Shaping a minibinder against RaiA

The target, ribosome-associated translation inhibitor RaiA from Lentisphaerota: MEITVSGRHFDVTEQIRQKVIDALTADFADLPLKIISATAVLDVQGNRAIADIVVNIKNLTAKAQVEDFDLYKAIDAAVLKAATQARKYLDKRQHHKNGETLVELEMKNAEKAKAVSEE

The starting binder, a 94-residue miniprotein: SKELEREVNEMLDRMSREELIQLMKEMIEFFEEHPELLREPGARYIYNQVRRFYRKVLAELGSEDEEAARKRIKDFLDFQLVNFLKYYRRVKAQ

Here is the predicted structure of the unmutated complex.
Amino acid sequence: MEITVSGRHFDVTEQIRQKVIDALTADFADLPLKIISATAVLDVQGNRAIADIVVNIKNLTAKAQVEDFDLYKAIDAAVLKAATQARKYLDKRQHHKNGETLVELEMKNAEKAKAVSEE
Amino acid sequence: SKELEREVNEMLDRMSREELIQLMKEMIEFFEEHPELLREPGARYIYNQVRRFYRKVLAELGSEDEEAARKRIKDFLDFQLVNFLKYYRRVKAQ
């Protein structure tokens, strides 16, 4: 996997780069997919850090931005959100493969919501 | 640079818990003695993070294994110290 890590207002160290790699490896380990590339843009300002994570996978780009007081917590949360997007993508592909289109699912959900409100 | 990162990491590896705590205190005091640096977002971040972490370490003394605490402080300080040194050098160059 190819990873680019950059920082605003601070110099990114190998420790920080390795933290991004470790988080990606951990959170994507159980998914049947392979990361092609990832970009982390990190920023630190006063009382907060911001992690902006983009993960490129075959047929999916997962993106997340998280703010936290702690840089490592921001990284962990952003990577987790990206992995959650990837898991939702895989779940939708499995549901579609089982004979329902996304349109059929949206219609069923709309019908259920309408029926509940009319009661 | 990578050479600076290696030198910082080697130094932190040799330091005791008490020396690491003293280093955090000195980093805090440095910024308090040079408050003009705190106008910069990166310097402000280091100052705030080190102060919060230092207070937490002091509050947890005696309730945490000494070597576990030492390793946790070392890992916290790695990039914080690398980035702190650019501000330190700026002041020393004046």
């Amino acid at each position: 996997m190819e990873i680019t890590v950059s920082g605003r207002h601070f110099d990114v160290t190998e420790q920080i780069r390795q933290k991004v790699i470790d988080a990606l490896t951990a959170d994507f380990a159980d998914l049947p997919l392979k990361i092609i590339s990832a970009t982390a843009v990190l920023d630190v300002q006063g009382n907060r850090a911001i992690a902006d994570i983009v993960v490129n996978i075959k047929n999916l780009t997962a993106k997340a931005q998280v703010e936290d007081f702690d840089l490592y917590k921001a990284i962990d949360a952003a990577v987790l959100k990206a992995a959650t997007q990837a898991r939702k993508y895989l779940d939708k592909r499995q549901h579609h493969k089982n004979g329902e289109t996304l349109v059929e699912l949206e219609m069923k959900n709309a019908e259920k919501a309408k029926a509940v409100s009319e009661e | 640079s990578k050479e600076l990162e290696r030198e910082v990491n080697e130094m932190l590896d040799r330091m005791s818990r008490e020396e690491l705590i003293q280093l955090m205190k000195e980093m805090i005091e440095f910024f308090e003695e040079h408050p003009e640096l705190l106008r910069e977002p990166g310097a402000r971040y280091i100052y705030n993070q080190v102060r919060r972490f230092y207070r937490k370490v002091l509050a947890e003394l005696g309730s945490e294994d000494e070597e576990a605490a030492r390793k946790r402080i070392k890992d916290f300080l790695d990039f914080q110290l690398v980035n702190f040194l650019k501000y330190y050098r700026r002041v020393k160059a004046q």

The site on the target combines a loop carrying H9, F10, D11 and T13 with the helical residues E14 to I16, a strand and turn from V44 to A49, and a stretch from F69 to K73. The binder faces it with helices 1, 4 and 5. All structures and binding outcomes here are computed predictions, with no affinity measurements behind them. Each round changes the template, meaning the best design so far, and is compared with it. Changes are always in the binder, and target residues are marked as such.

Round 1 makes P41Y and R52F in helix 4. P41 rests against target H9 and Q45, with a backbone hydrogen bond to target G46, while R52 lies on target F69. The pair is predicted to impair binding severely. No reliable binding mode emerges, and either aromatic ring could be responsible.

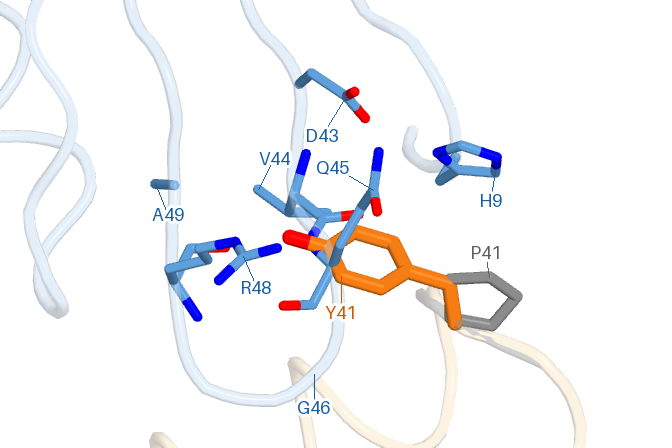
P41Y laid onto the template's pose near target H9, Q45 and G46, with the old side chain gray, the new one orange and target residues blue. In every panel, a dashed line is a polar contact in that particular model; the text goes by what most predictions agree on, which may be fewer bonds.

Round 2 tries K86R in helix 5, where the lysine only grazes target D11. The modelled interaction is essentially unchanged. Arginine forms a salt bridge with D11, but exposed charge pairs often gain little over contact with water. The template keeps its lysine.

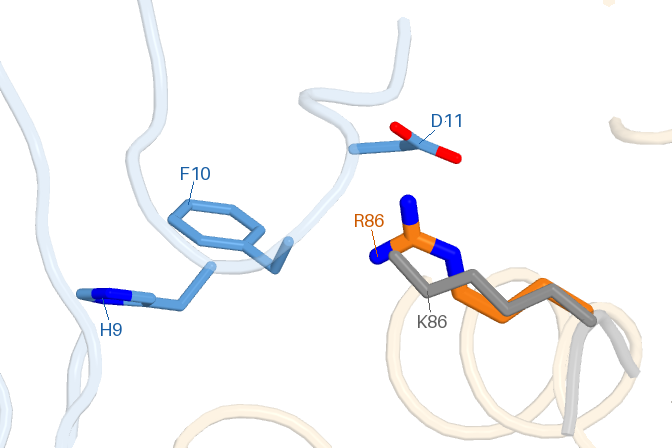
K86R beside target H9, F10 and D11.

Round 3 combines P41I and R52P, replacing the proline on target H9 and Q45 and the arginine on target F69. The calculation strongly disfavors this variant and cannot place it confidently. A proline within helix 4 may disrupt its backbone, although the isoleucine cannot be cleared of blame.

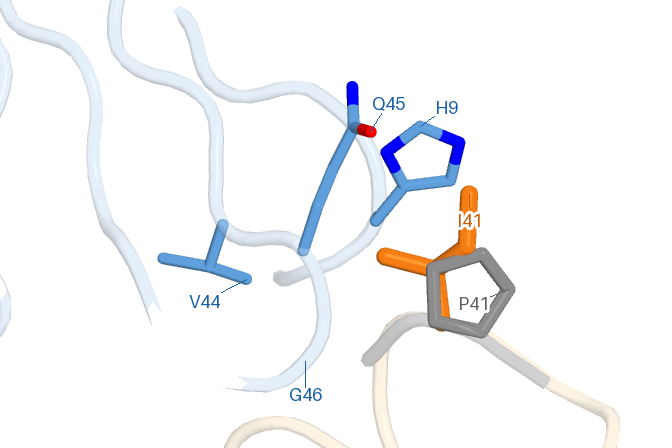
P41I laid onto the template's pose near target H9 and Q45.

Round 4 introduces N83R in helix 5. The asparagine sits against target F10 and D11 and hydrogen-bonds to the D11 backbone. Predicted binding diminishes sharply, and the binder's position becomes uncertain. Despite the acidic neighbor, a long cation probably cannot replace a short amide fitted to the backbone.

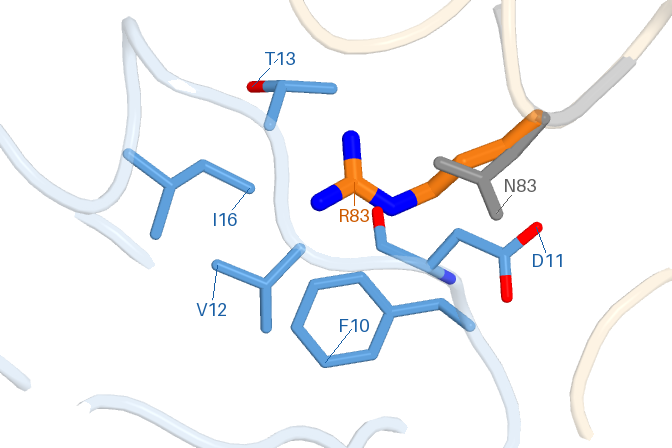
N83R laid onto the template's pose near target F10 and D11.

Round 5 pairs E5L with F79V. E5, in helix 1, touches target T13 and hydrogen-bonds to the target E14 backbone; F79, in helix 5, nestles among target T13, I16, L71 and Y72. The variant underperforms badly in silico, with no dependable complex. Leucine cannot make that side-chain bond and valine fills less space, so both are suspects.

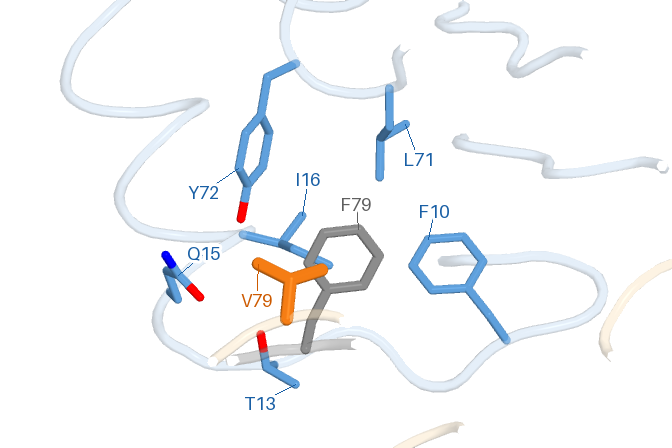
F79V laid onto the template's pose near target T13, I16, L71 and Y72.

Round 6 changes the same phenylalanine alone, as F79L. The modelled interaction gets weaker. Leucine still reaches target I16 and Y72 but misses T13 and L71, and binder D78 leaves target Q15. New contacts from binder E5 and Y45 do not compensate, suggesting that this hydrophobic patch needs the breadth of the ring.

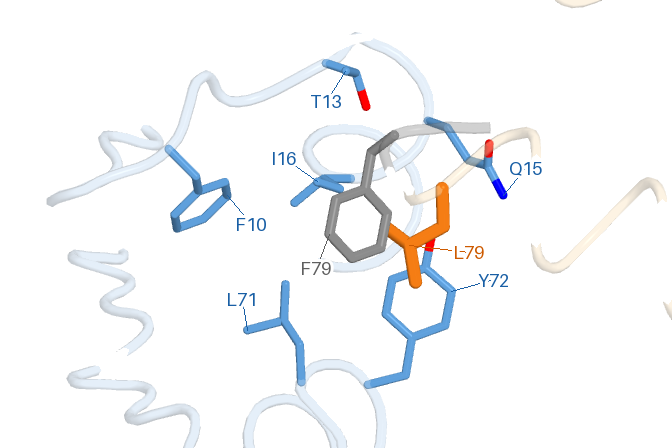
F79L among target T13, I16, L71 and Y72.

Round 7 tests N83H, at the asparagine bonded to the target D11 backbone. It is heavily disfavored by the calculation, leaving no trustworthy arrangement of the chains. Histidine can also hydrogen-bond, so the requirement seems to be size and geometry as well as polarity.

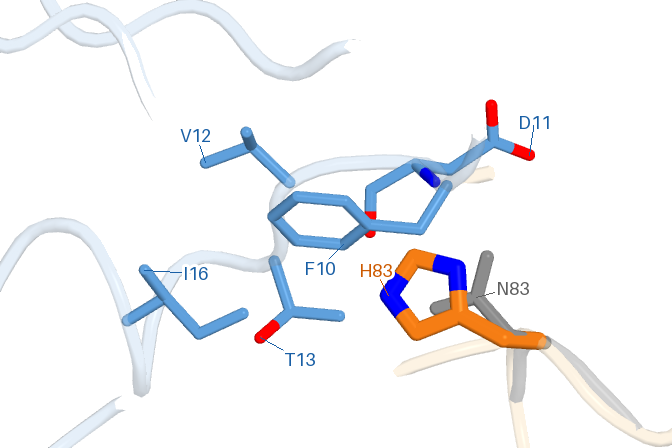
N83H laid onto the template's pose near target F10 and D11.

Round 8 makes E5Q and N83L, altering the residues bonded to the backbones of target E14 and D11, respectively. Together they are predicted to impair binding greatly, and no clear docking results. Leucine is near asparagine in size but lacks its amide, which fits the earlier losses at 83, though E5Q may contribute.

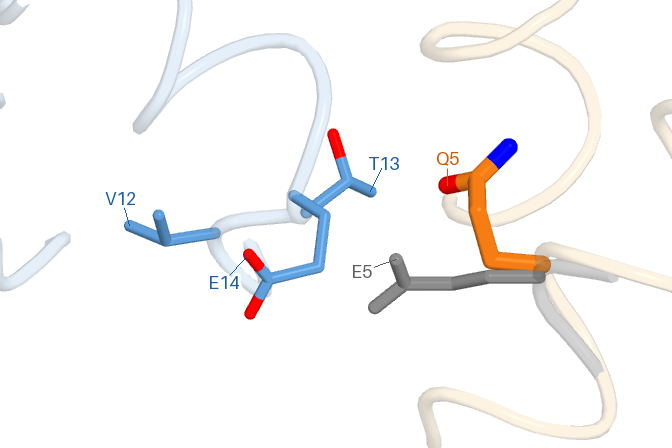
E5Q laid onto the template's pose near target T13 and E14.

Round 9 brings G42V and Y45M to helix 4. G42 just brushes target H9 and V44. Y45 lies against target V44, G46, R48 and A49 and hydrogen-bonds to the backbones of target F69 and L71. The modelled interaction becomes far weaker, with no settled position. Methionine lacks the ring and hydroxyl, and valine may crowd the space glycine leaves.

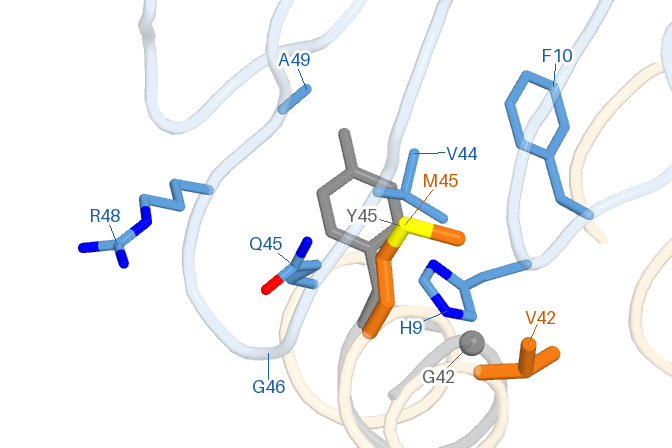
Y45M and G42V laid onto the template's pose near target H9, V44 and A49.

Round 10 places D78P in helix 5, where the aspartate leans on target Q15. This underperforms in silico. Proline hardly reaches Q15, and neighboring binder F79 loses target T13 and Y72, even as helix 1 gains contacts. Proline probably distorts the helix that presents the phenylalanine.

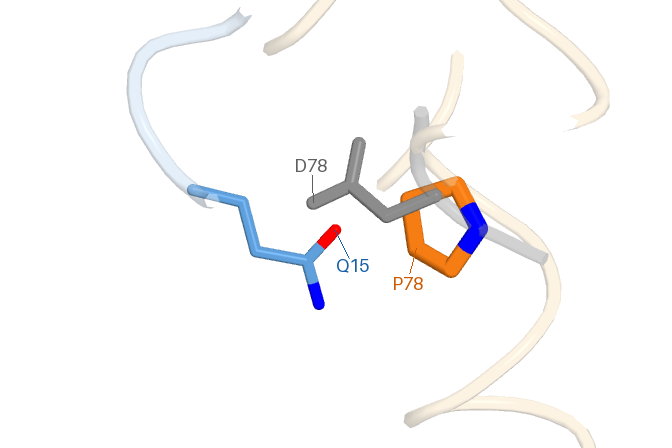
D78P beside target Q15.

Round 11 combines Y45Q, at the tyrosine spanning the target's strand and F69 region, with V82N, at a helix 5 valine resting on target T13. The calculation disfavors the pair by a wide margin and finds no convincing complex. Both changes trade nonpolar surface for an amide, and their effects cannot be separated.

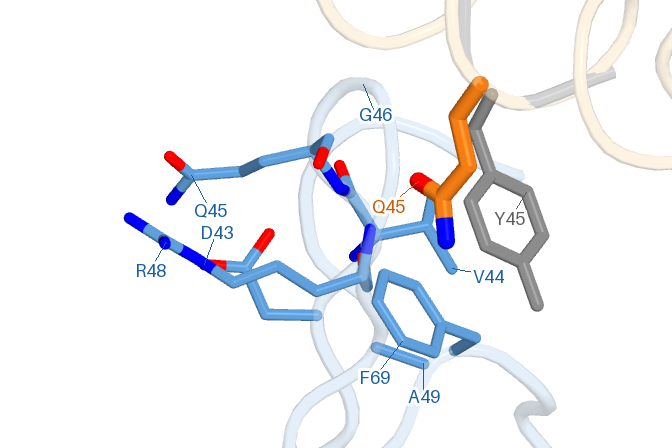
Y45Q laid onto the template's pose near target V44, R48, A49 and F69.

Round 12 makes R44S in helix 4, where the arginine lies against target G46. The change is predicted to improve binding and enters the template. Serine hydrogen-bonds to the G46 backbone, and binder N48 now presses on target N47, while binder Y45 lets go of G46. A small hydroxyl seems well suited to the exposed backbone of this glycine turn.

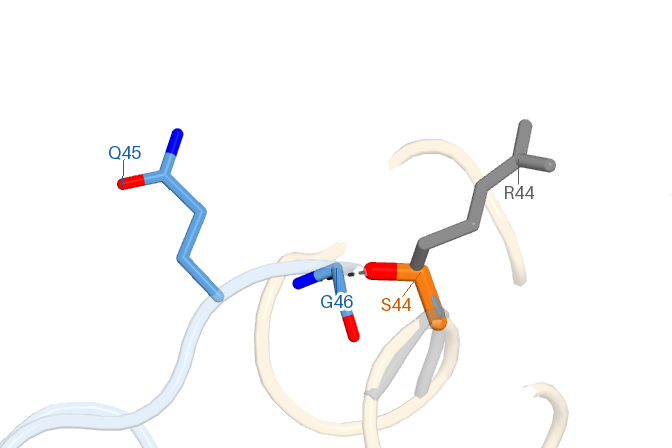
R44S beside target Q45 and G46.

Round 13 tries P41K, replacing the proline on target H9 and Q45. The modelled interaction weakens greatly. Lysine touches the same residues, but the binder shifts, and a salt bridge that the current template makes between binder K86 and target D11 disappears. Proline's compact rigidity may help seat helix 4.

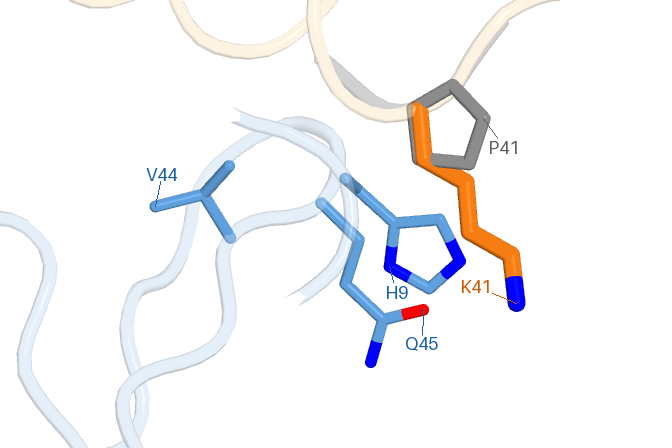
P41K near target H9, V44 and Q45.

Round 14 joins G42F with Y87H in helix 5. Both old residues skim target H9, and G42 also skims target V44. The variant falls far below the template in silico and has no reliable placement. Crowding at 42 is plausible, as in round 9, but neither round isolates it.

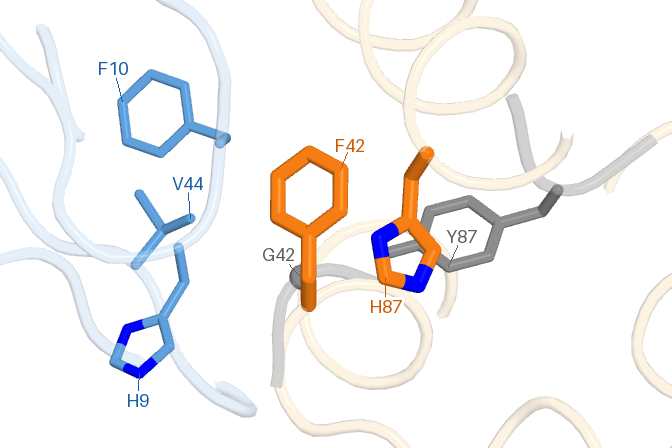
G42F and Y87H near target H9, F10 and V44.

Round 15 makes S44W and N48V in helix 4. Both old side chains hydrogen-bond to the target G46 backbone, and N48 also bonds to target N47. Predicted binding drops steeply, and the complex is left undefined. A bulky ring and a nonpolar branch are unlikely to reproduce that close polar fit.

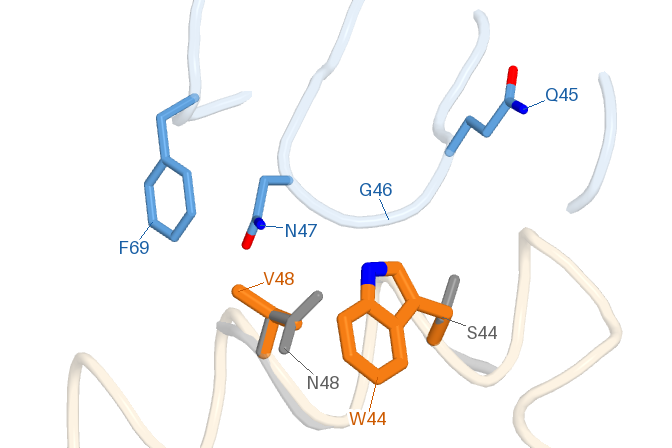
N48V and S44W laid onto the template's pose near target G46 and N47.

Round 16 pairs Q49S with D78L. Q49, in helix 4, touches target F69 and hydrogen-bonds to its backbone; D78 rests on target Q15. The pair is predicted to boost binding greatly, and both changes join the template. Serine makes no lasting target contact, while leucine stays on Q15. Binder E5 gains contact with target E14 and a bond to the Q15 backbone, and binder N48 loses its bond to target N47. Leucine may cover Q15 without the cost of shielding a charge from water, but neither change is isolated, and similar E5 gains accompanied weaker designs.

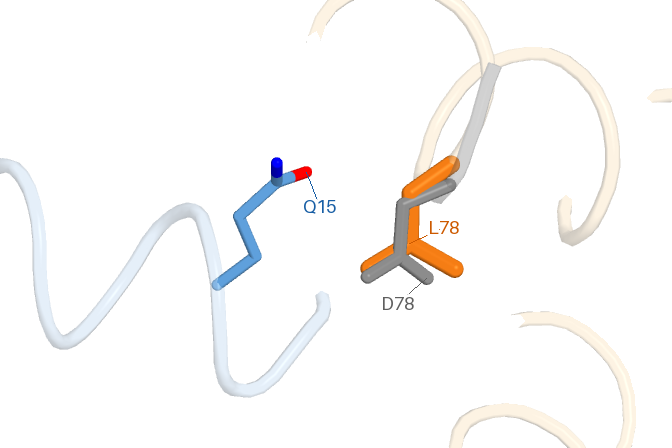
D78L beside target Q15.

Round 17 tries K2L in helix 1 with L78P; the old residues touch target E14 and Q15, respectively. The calculation disfavors the result. Both contacts survive and binder R52 gains a bond to target N47, but binder N48 loses packing against target G46, and binder F79 again loses target T13 and Y72. That echo of round 10 points toward the proline, without excluding K2L.

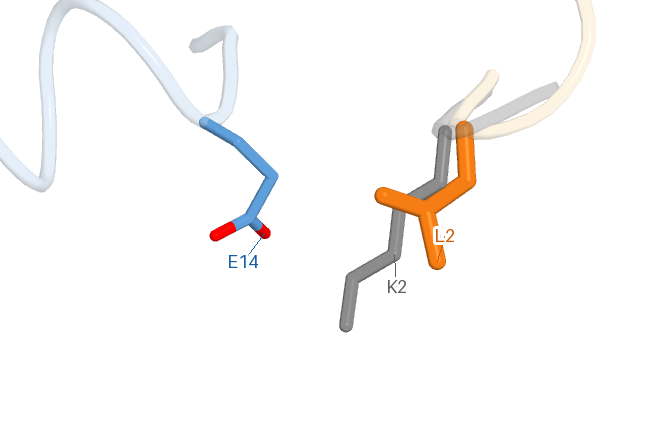
K2L beside target E14.

Round 18 combines E40D, at a loop residue with no persistent target contact, and P41K, at the proline on target H9 and Q45. This is predicted to diminish binding. Lysine keeps those neighbors and adds a backbone hydrogen bond to target G46, so the contacts do not explain the loss, though it agrees in direction with round 13.

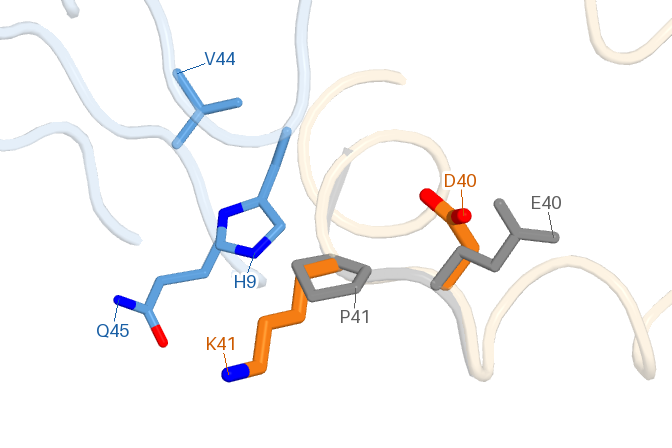
P41K and E40D, with target H9, V44 and Q45.

Round 19 makes L78Y, replacing the leucine on target Q15. The variant underperforms the template in silico. Tyrosine reaches target T13 as well as Q15, and binder R52 bonds to target N47, but binder K2 leaves target E14 and binder E5 loses its bond to the Q15 backbone. The larger ring may nudge helix 1 away.

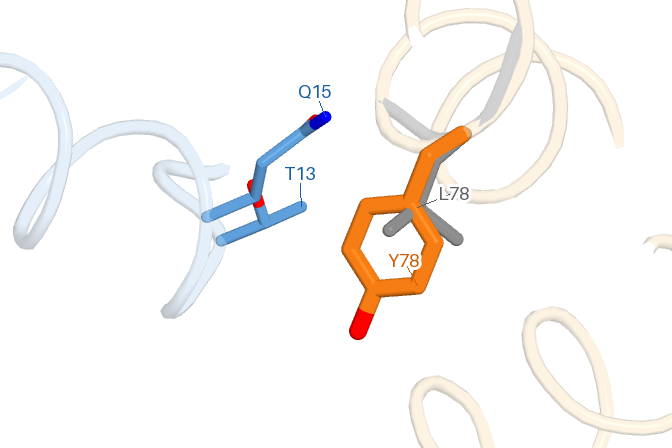
L78Y near target T13 and Q15.

The best design overall comes from round 16. It carries R44S, Q49S and D78L, has a confidently modelled interface, and far outperforms the starting binder in silico.

Its sequence: SKELEREVNEMLDRMSREELIQLMKEMIEFFEEHPELLREPGASYIYNSVRRFYRKVLAELGSEDEEAARKRIKDFLLFQLVNFLKYYRRVKAQ

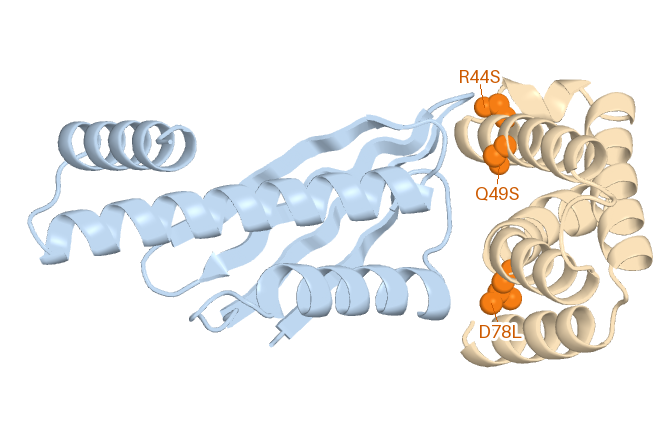
The final complex, with the target pale blue, the binder pale orange and side chains that differ from the start as orange spheres.

The predictions favor a binder that combines fitted hydrophobic contacts with hydrogen bonds to the target's backbone. Helix 5 does best with phenylalanine at 79 over target I16, L71 and Y72, asparagine at 83 against target D11, and leucine at 78 on target Q15. Helix 4 does best with proline at 41 and a small hydroxyl at 44 for target G46. Binder G42, Y45, N48, E5 and V82 look worth keeping, although each was changed only in combination. Serine at 49 accompanies the large predicted gain, so the glutamine's bond to target F69 appears dispensable, and lysine and arginine serve about equally at 86.

The calculations argue against proline or tyrosine at 78, a smaller side chain at 79, larger ones at 83, lysine at 41 and, less certainly, bulk at 42 or 44. On this target, an added contact is no guarantee of better predicted binding, particularly when it disturbs the contacts around it.